The binder covered a mostly helical surface of a GntR family transcriptional regulator from Corynebacterium, where a nonpolar patch was bordered by charged and polar side chains. All binding outcomes and structures described here came from computation, and none was measured.

Target sequence: MEQLAASITASINIGILVPGVQLSEVALAQQYGVSRNTLREAFRLLARDGLVEHVPHRGVFVRTMTAHDLKDIYAYRRFVELGAITYAYSDAHRTLDCLRRMRVACDHGEAGMLAENWIDVGNANVDFHQAIVDFVGSAFLTRNARIALAQSRLAFLVHPNGNDVHSPFVKKNRYIVNLLATGEVAAAHDELSTYLDRAESINLKLVADGNEDSE

Starting sequence of the 64-residue minibinder: MMTPEQKKIEAAIFEEFRELMSKAPEVIDIRDNGGSPEEYDKAFNDFMDKFDDFLDKFKDLYSR

This is the structural model for those sequences.
């Protein structure tokens, strides 16, 4: 059941299940080789996590983010990510693990840019920011950051050309982890702060453009 | 669980990491106070090559 919810989340993240689309119980149950009841349980988990919504008499849909939703998510991300990055070097083992994960994410994002695979670029970006939260070593923060990052990604998934949305962040991610690698935690924190302001601004523009189309 | 030998290797790896990090101020100084962009790029890339080699050693320890 949790594995099924994770598989559907992955399909959302790779753009197979786009924001606003209806999730067919019959088609998805057949695709994943599961009962409709098992699928409904997975939908309940996804709805709890804010990735889908049940619309009475119409079914289950991948959630479309509002400007209010994005402001709320970025308030969370600022509080948690800016706090978490100051935990770099608080625990040697966890710091080294997180730094390796951040550098792998940068490699994947750069490869995605060269391949013009904007889905991979977006997924690499989520992995990068998840590793920042994980500096703290809190299972509660790890789980909840995964949810918030998945929701913030929903706004980007409606963009038909993700290059302008993701491009500036690929280079900034590499810069941030390089500052951390040389122990410059305060500088990395300040770069991340500017980063999150810009990311929120871009996401809000994407939602505003979508609202014009969907009125 | 790590054996006593693996814990010795881990301690040596963390000491190597501490030594590598002790050289970071030299790289930062070149960036901030000294060198041409080319001198900084070389110093930074040399540091990062060692950093990446260290991360591979770290990964190998915990893979076993």
């Amino acid at each position: 059941m949790e594995q099924l919810a994770a598989s559907i989340t992955a399909s959302i993240n790779i753009g197979i299940l786009v924001p606003g689309v209806q999730l067919s119980e019959v088609a998805l149950a057949q695709q994943y080789g599961v009962s409709r009841n098992t699928l409904r349980e997975a939908f309940r988990l996804l709805a709890r996590d804010g990735l889908v919504e049940h619309v009475p008499h119409r079914g289950v849909f991948v959630r479309t983010m509002t400007a209010h939703d994005l402001k709320d998510i970025y308030a969370y991300r600022r509080f948690v990510e800016l706090g978490a990055i100051t935990y770099a070097y608080s625990d040697a083992h966890r710091t080294l693990d997180c730094l390796r994960r951040m550098r792998v994410a940068c490699d994947h994002g750069e490869a995605g840019m060269l391949a013009e695979n904007w889905i991979d670029v977006g997924n690499a970006n989520v992995d990068f920011h998840q590793a920042i939260v994980d500096f703290v070593g809190s299972a509660f923060l790890t789980r909840n950051a995964r949810i918030a990052l998945a929701q913030s990604r929903l706004a980007f998934l409606v963009h038909p050309n993700g290059n302008d949305v993701h491009s500036p962040f690929v280079k900034k991610n590499r810069y941030i982890v390089n500052l951390l690698a040389t122990g410059e935690v305060a500088a990395a924190h300040d770069e991340l702060s500017t980063y999150l302001d810009r990311a929120e601004s871009i996401n809000l523009k994407l939602v505003a453009d979508g609202n014009e189309d969907s009125e | 669980m790590m054996t006593p030998e693996q814990k010795k290797i881990e301690a040596a790896i963390f000491e190597e990491f501490r030594e590598l990090m002790s050289k970071a101020p030299e790289v930062i100084d070149i960036r901030d106070n000294g060198g041409s962009p080319e001198e900084y790029d070389k110093a930074f890339n040399d540091f990062m090559d060692k950093f990446d080699d260290f991360l591979d050693k770290f990964k190998d320890l915990y893979s076993r």

The binder's first helix ran past target Ala92, Tyr89 and Thr182 to Glu184. Its second helix met target Asn178, Ala181, Leu99, Leu96 and His93, and presented acidic side chains to target Arg100 and Arg103. Each design was compared with the parent sequence, meaning the best design up to that point.

## Design 1: F51M

F51M was predicted to diminish binding sharply. Binder Phe51, in the second helix, had rested against target Leu99 and Ala181, whereas the methionine variant could not be placed reliably. In this background, the rigid ring may have provided support that a flexible chain could not.

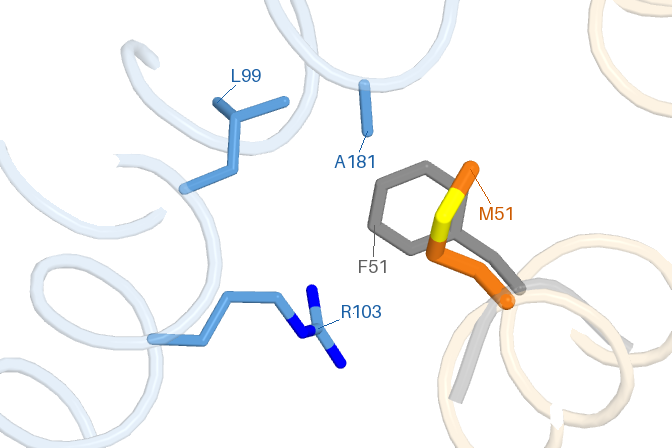
F51M overlaid on the parent pose, with the old side chain in gray, the new one in orange, and target Leu99, Arg103 and Ala181 in blue. Only one of the repeated predictions is pictured each time, with dashes for its possible hydrogen bonds; only those that persist from model to model count as bonds in the text.

## Design 2: F54I

The F54I design outperformed the starting sequence in silico and became the parent sequence. Both side chains only grazed target Leu96, so the benefit probably arose indirectly. Binder Phe14, Phe17 and Phe58 gained contacts with target His93, Thr95 and Asp97, respectively, and binder Lys59 no longer lay near the like charge of target Arg100.

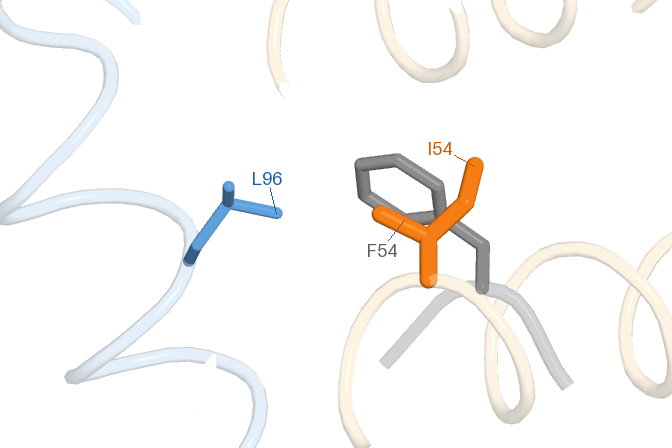
F54I beside target Leu96.

## Design 3: F44I

F44I was predicted to be strongly deleterious. Binder Phe44 had covered target Asn178 and Thr182 from the second helix, and with isoleucine no dependable binding arrangement emerged. The smaller, branched side chain apparently could not replace the ring in this sequence.

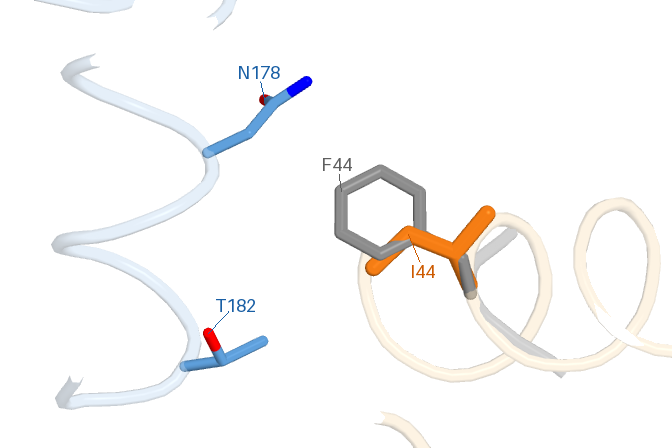
F44I overlaid on the parent pose, near target Asn178 and Thr182.

## Design 4: F44I and Y62T

Together, F44I and Y62T were predicted to boost binding greatly, and both were carried forward. Binder Ile44 kept the contact with target Asn178 but not Thr182, while Thr62 gave up the tyrosine's contact with target His93. Elsewhere, binder Phe17 reached target Ala92, binder Val27 met target Thr182, and binder Asn45 gained a backbone hydrogen bond with target Arg103, although some first-helix contacts were lost.

Because F44I alone had fared poorly in the same parent sequence, removing the bulky tyrosine may have let the helices settle in a way that suited isoleucine. Y62T was never tested alone.

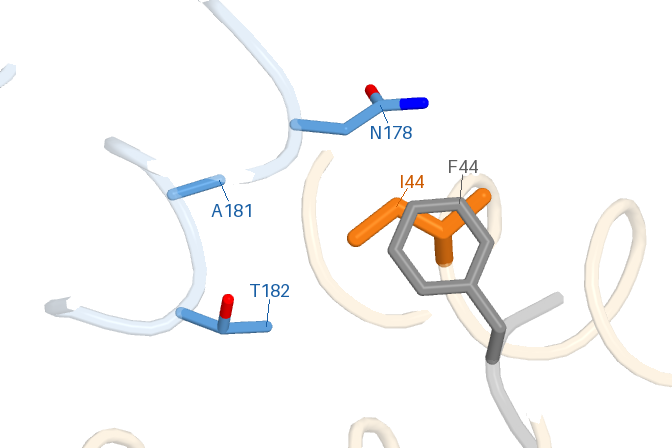
F44I with target Asn178, Ala181 and Thr182.

## Design 5: D56V

D56V was predicted to destabilize the complex substantially. Binder Asp56, in the second helix, had formed a salt bridge with target Arg100, whereas the uncharged valine made no lasting contact. Loss of the charge pair was a likely cause, and the contacts that binder Phe17, Val27 and Asn45 had gained in design 4 also disappeared.

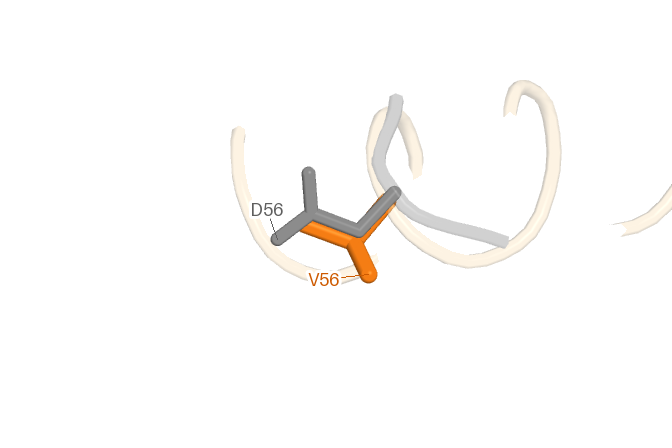
D56V with the parent binder overlaid on the new pose and no target residue close enough to draw.

## Design 6: D49T

With D49T, the binder was predicted to bind far more weakly. Its Asp49, also in the second helix, had paired with target Arg103, but threonine found no steady partner. Binder Asn45 lost its backbone hydrogen bond to the same arginine, suggesting that the carboxylate helped to hold a wider polar network together.

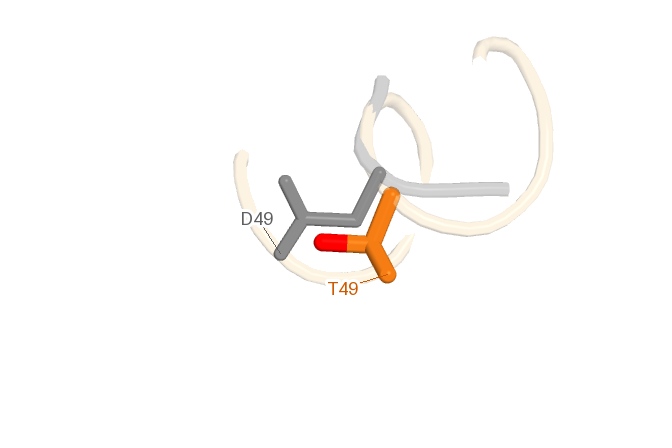
D49T with the parent binder overlaid on the new pose and no target residue in drawing range.

## Design 7: Y40G

The Y40G design underperformed the parent sequence in silico. Binder Tyr40 had only brushed target Asn178, but with glycine both that contact and the one from binder Ile44 to Asn178 were gone. The tyrosine may have supported its neighbors, and glycine also tends to loosen helices.

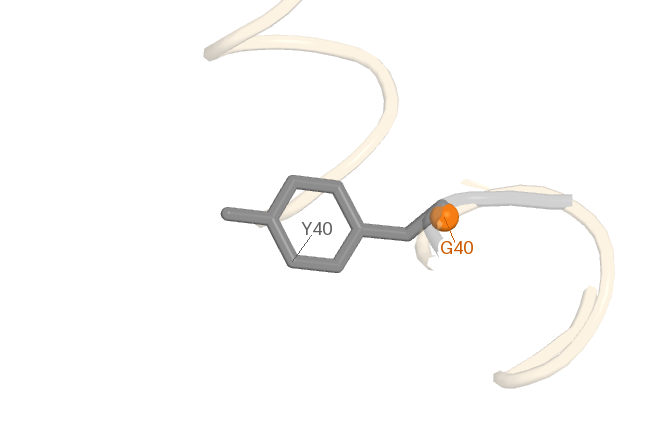
Y40G with the parent binder superimposed on the new pose and no target residue near enough to show.

## Design 8: Y40T

Y40T was predicted to diminish binding markedly. Threonine likewise lost the light contact with target Asn178, and binder Asn45 no longer hydrogen-bonded to target Arg103. Both replacements suggested a structural role for the large ring, although the contacts did not clearly explain why threonine cost more than glycine.

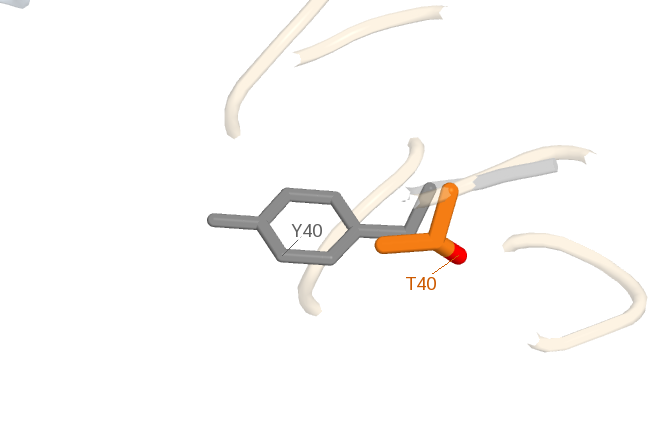
Y40T with the parent binder overlaid on the new pose and the target beyond drawing range.

## Design 9: I44N

I44N was predicted to be highly deleterious. Binder Ile44 had leaned against target Asn178, whereas asparagine held no steady contact and the binder shifted. Although the target partner was polar, the position appeared to need nonpolar bulk more than a hydrogen-bonding group.

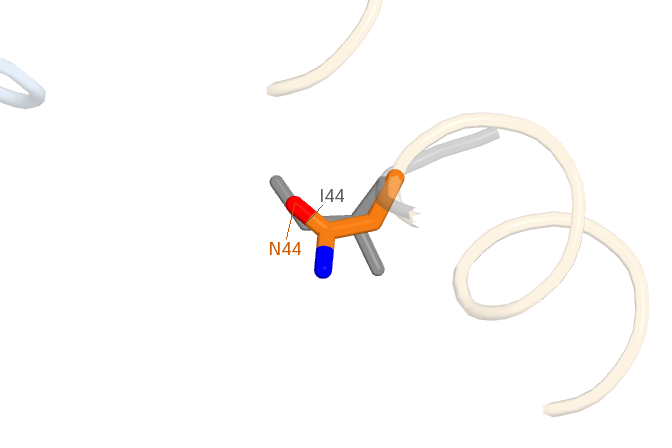
I44N with the parent binder overlaid on the new pose and no target residue close enough to show.

## Design 10: M21Q

M21Q was predicted to be roughly neutral, and the parent sequence was retained. Binder Met21, in the first helix, had touched target Tyr89. Glutamine kept that contact, reached target Thr182 and Gly183, and hydrogen-bonded to Tyr89 and the backbone of target Ala181. However, the binder moved, and its Phe17 left target Ala92 and Leu96. The polar gains may simply have offset the nonpolar losses.

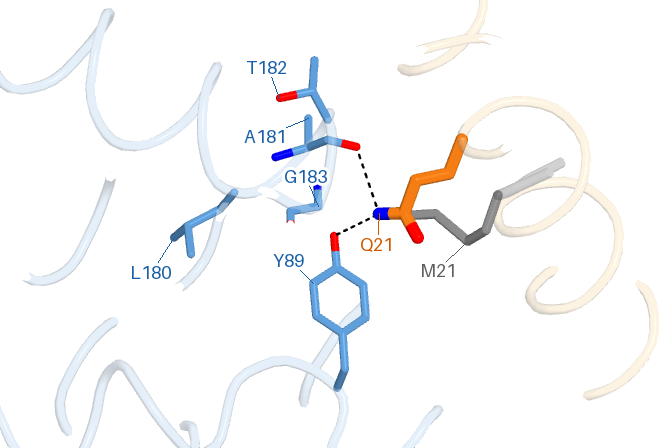
M21Q among target Tyr89, Ala181, Thr182 and Gly183.

## Design 11: R31L

R31L was predicted to destabilize the complex severely. Binder Arg31 had linked the first helix to a target loop through a salt bridge with Glu184, and the leucine variant's placement was uncertain. The shorter, uncharged side chain presumably left this edge of the interface without an anchor.

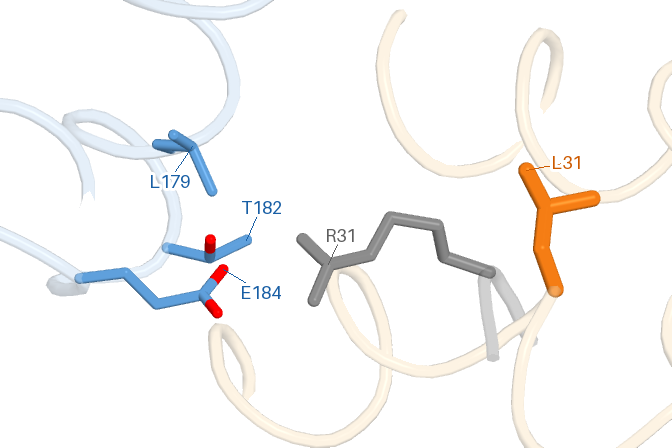
R31L overlaid on the parent pose, near target Leu179, Thr182 and Glu184.

## Design 12: F17L and I44R

The design combining F17L and I44R underperformed by a wide margin in silico. Binder Phe17 had spanned target Tyr89, Ala92 and Leu96, of which leucine retained only Tyr89. Binder Arg44 lost the isoleucine's contact with target Asn178, and the pose changed. Reduced nonpolar packing at either position could have been responsible, and the two effects could not be separated.

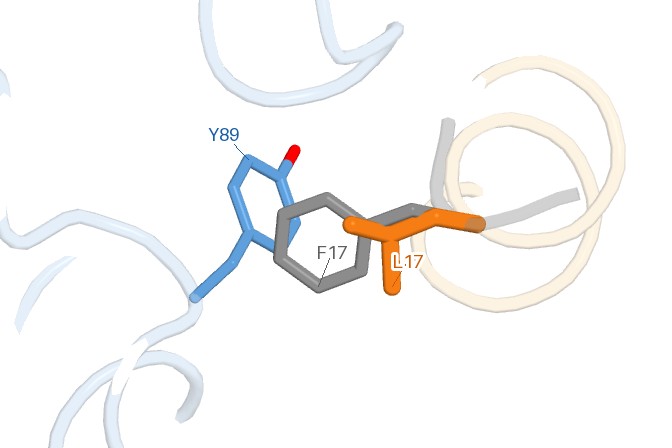
F17L beside target Tyr89, with the parent binder overlaid on the new pose.

## Design 13: D56W

The D56W design was predicted to bind much more weakly. Tryptophan gave up the salt bridge to target Arg100 and made no persistent contact of its own. Like valine, it suggested that nonpolar surface could not stand in for the aspartate's charge.

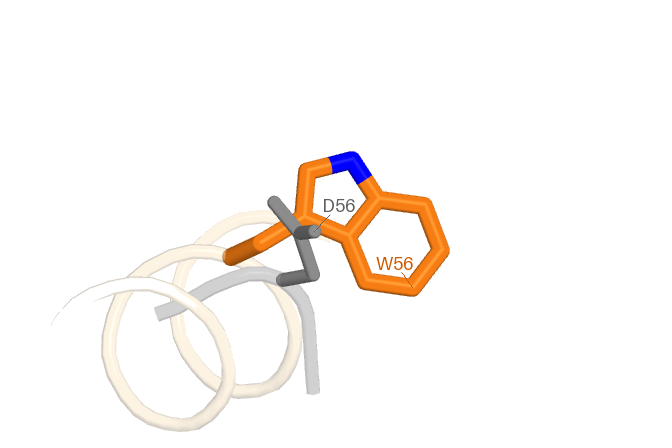
D56W with the parent binder superimposed on the new pose and no target residue in drawing range.

## Design 14: M48Q

M48Q was predicted to diminish binding greatly. Binder Met48, in the second helix, had lain against target Arg103 and Ala181, while the glutamine variant yielded no trustworthy model of the complex. The two side chains are similar in length, so the cost probably came from burying a polar amide.

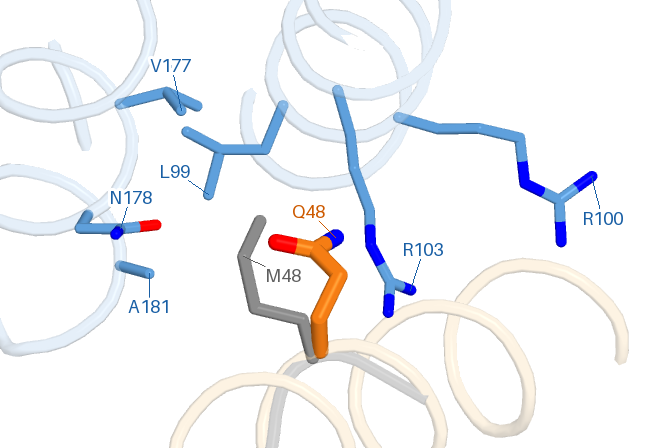
M48Q overlaid on the parent pose, near target Leu99, Arg103, Val177 and Ala181.

## Design 15: D56E

D56E was predicted to be strongly deleterious. Glutamate preserved the negative charge but not the salt bridge with target Arg100, and binder Ile44 parted from target Asn178. Taken with valine and tryptophan, this implied that binder position 56 depended on the short reach of aspartate as well as its charge.

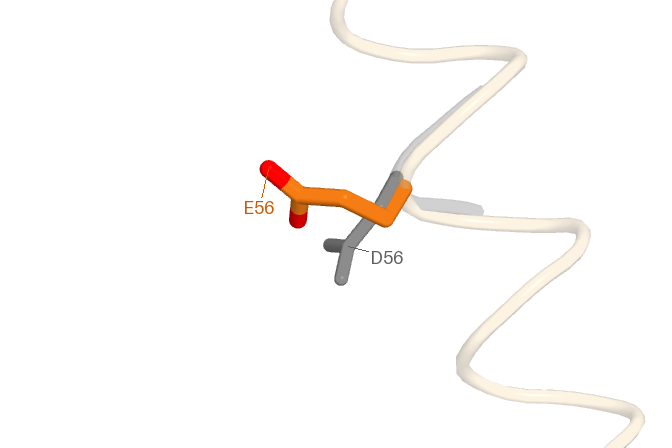
D56E with the parent binder overlaid on the new pose and no target residue near enough to draw.

## Design 16: F51M

F51M, now made alongside F44I, F54I and Y62T, was predicted to stabilize the complex and joined the parent sequence. Methionine kept the phenylalanine's contacts with target Leu96, Leu99 and Ala181, and binder Met21 gained one with target Thr182. The contrast with design 1 suggested that the intervening substitutions had altered the fit enough to favor a flexible nonpolar side chain.

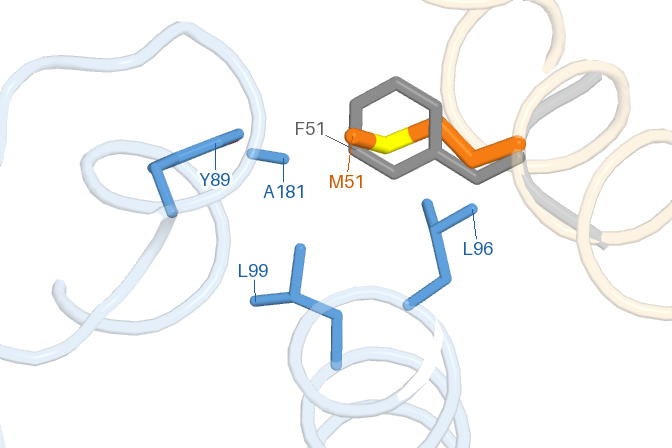
F51M among target Tyr89, Leu96, Leu99 and Ala181.

## Design 17: M48K

M48K was predicted to destabilize the complex greatly. Where binder Met48 had nestled against target Arg103 and Ala181, lysine left the binding arrangement unresolved. As with glutamine, a polar end group seemed unsuited to the site, and repulsion from Arg103 may have added to the cost.

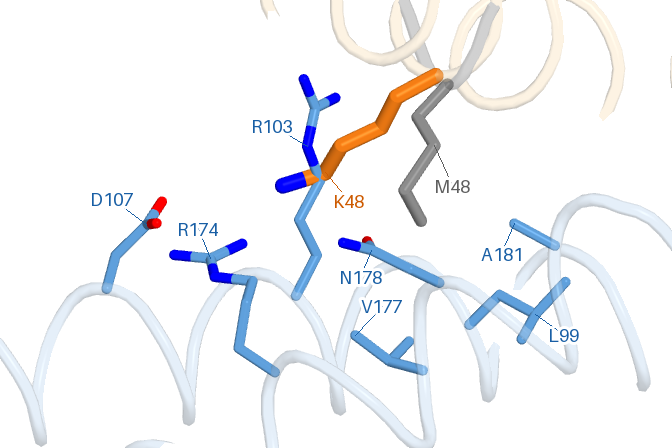
M48K overlaid on the parent pose, near target Leu99, Arg103, Val177 and Ala181.

## Design 18: I28H

The I28H design underperformed in silico and was not retained. Binder Ile28, in the first helix, had sat against target Thr182 and Glu184, and histidine kept those contacts while hydrogen-bonding to both. On the binder's other helix, however, Asn45 and Asp49 lost their polar links to target Arg103, which may have outweighed the local gain.

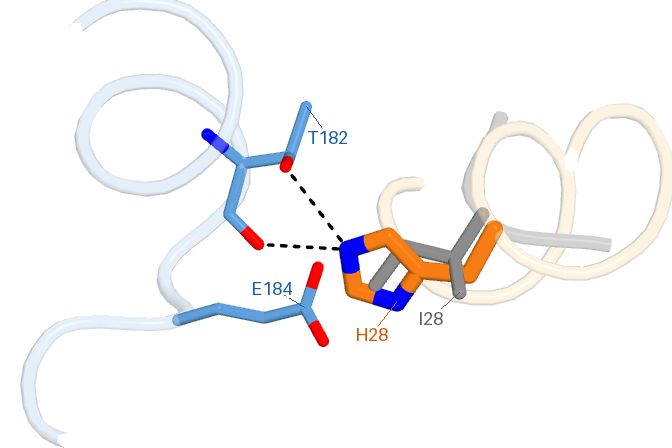
I28H beside target Thr182 and Glu184.

## The final design and the target's preferences

Design 16 was the best of the series. It carried F44I, F51M, F54I and Y62T, had a confidently modelled interface, and was predicted to bind far more tightly than the starting sequence.

Final sequence: MMTPEQKKIEAAIFEEFRELMSKAPEVIDIRDNGGSPEEYDKAINDFMDKMDDILDKFKDLTSR

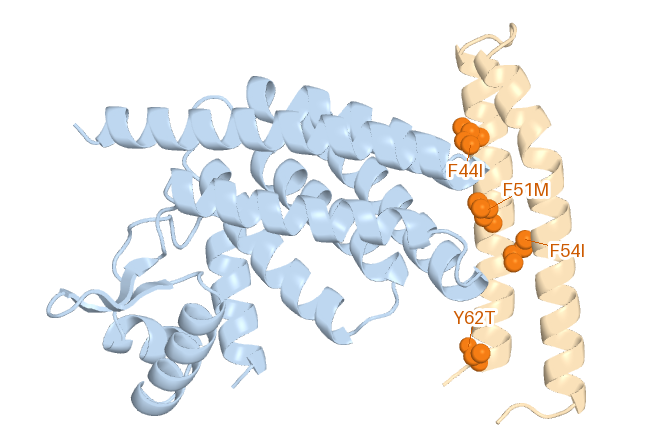
The whole final complex, with the target in pale blue, the binder in pale orange, and the side chains changed from the start as orange spheres.

The predictions favored a nonpolar center, with binder Phe17, Met48, Met51, Leu55 and Phe58 covering target Tyr89, Ala92, Leu96, Leu99 and Ala181. Around it they favored complementary charges: binder Arg31 against target Glu184, and binder Asp49, Asp52 and Asp56 against target Arg100 and Arg103. On the binder, tyrosine was preferred at position 40 and isoleucine at 28 and 54, while position 21 accepted methionine or glutamine. Ile44 was favored only alongside Thr62, and Met51 only in the later background.

The changes to avoid, according to the predictions, were polar side chains at binder positions 44 and 48, small ones at 40, loss of charge at 31, 49 or 56, and even a longer acid at 56. Extra hydrogen bonds brought no predicted advantage when they came at the expense of the nonpolar center or the network around target Arg103.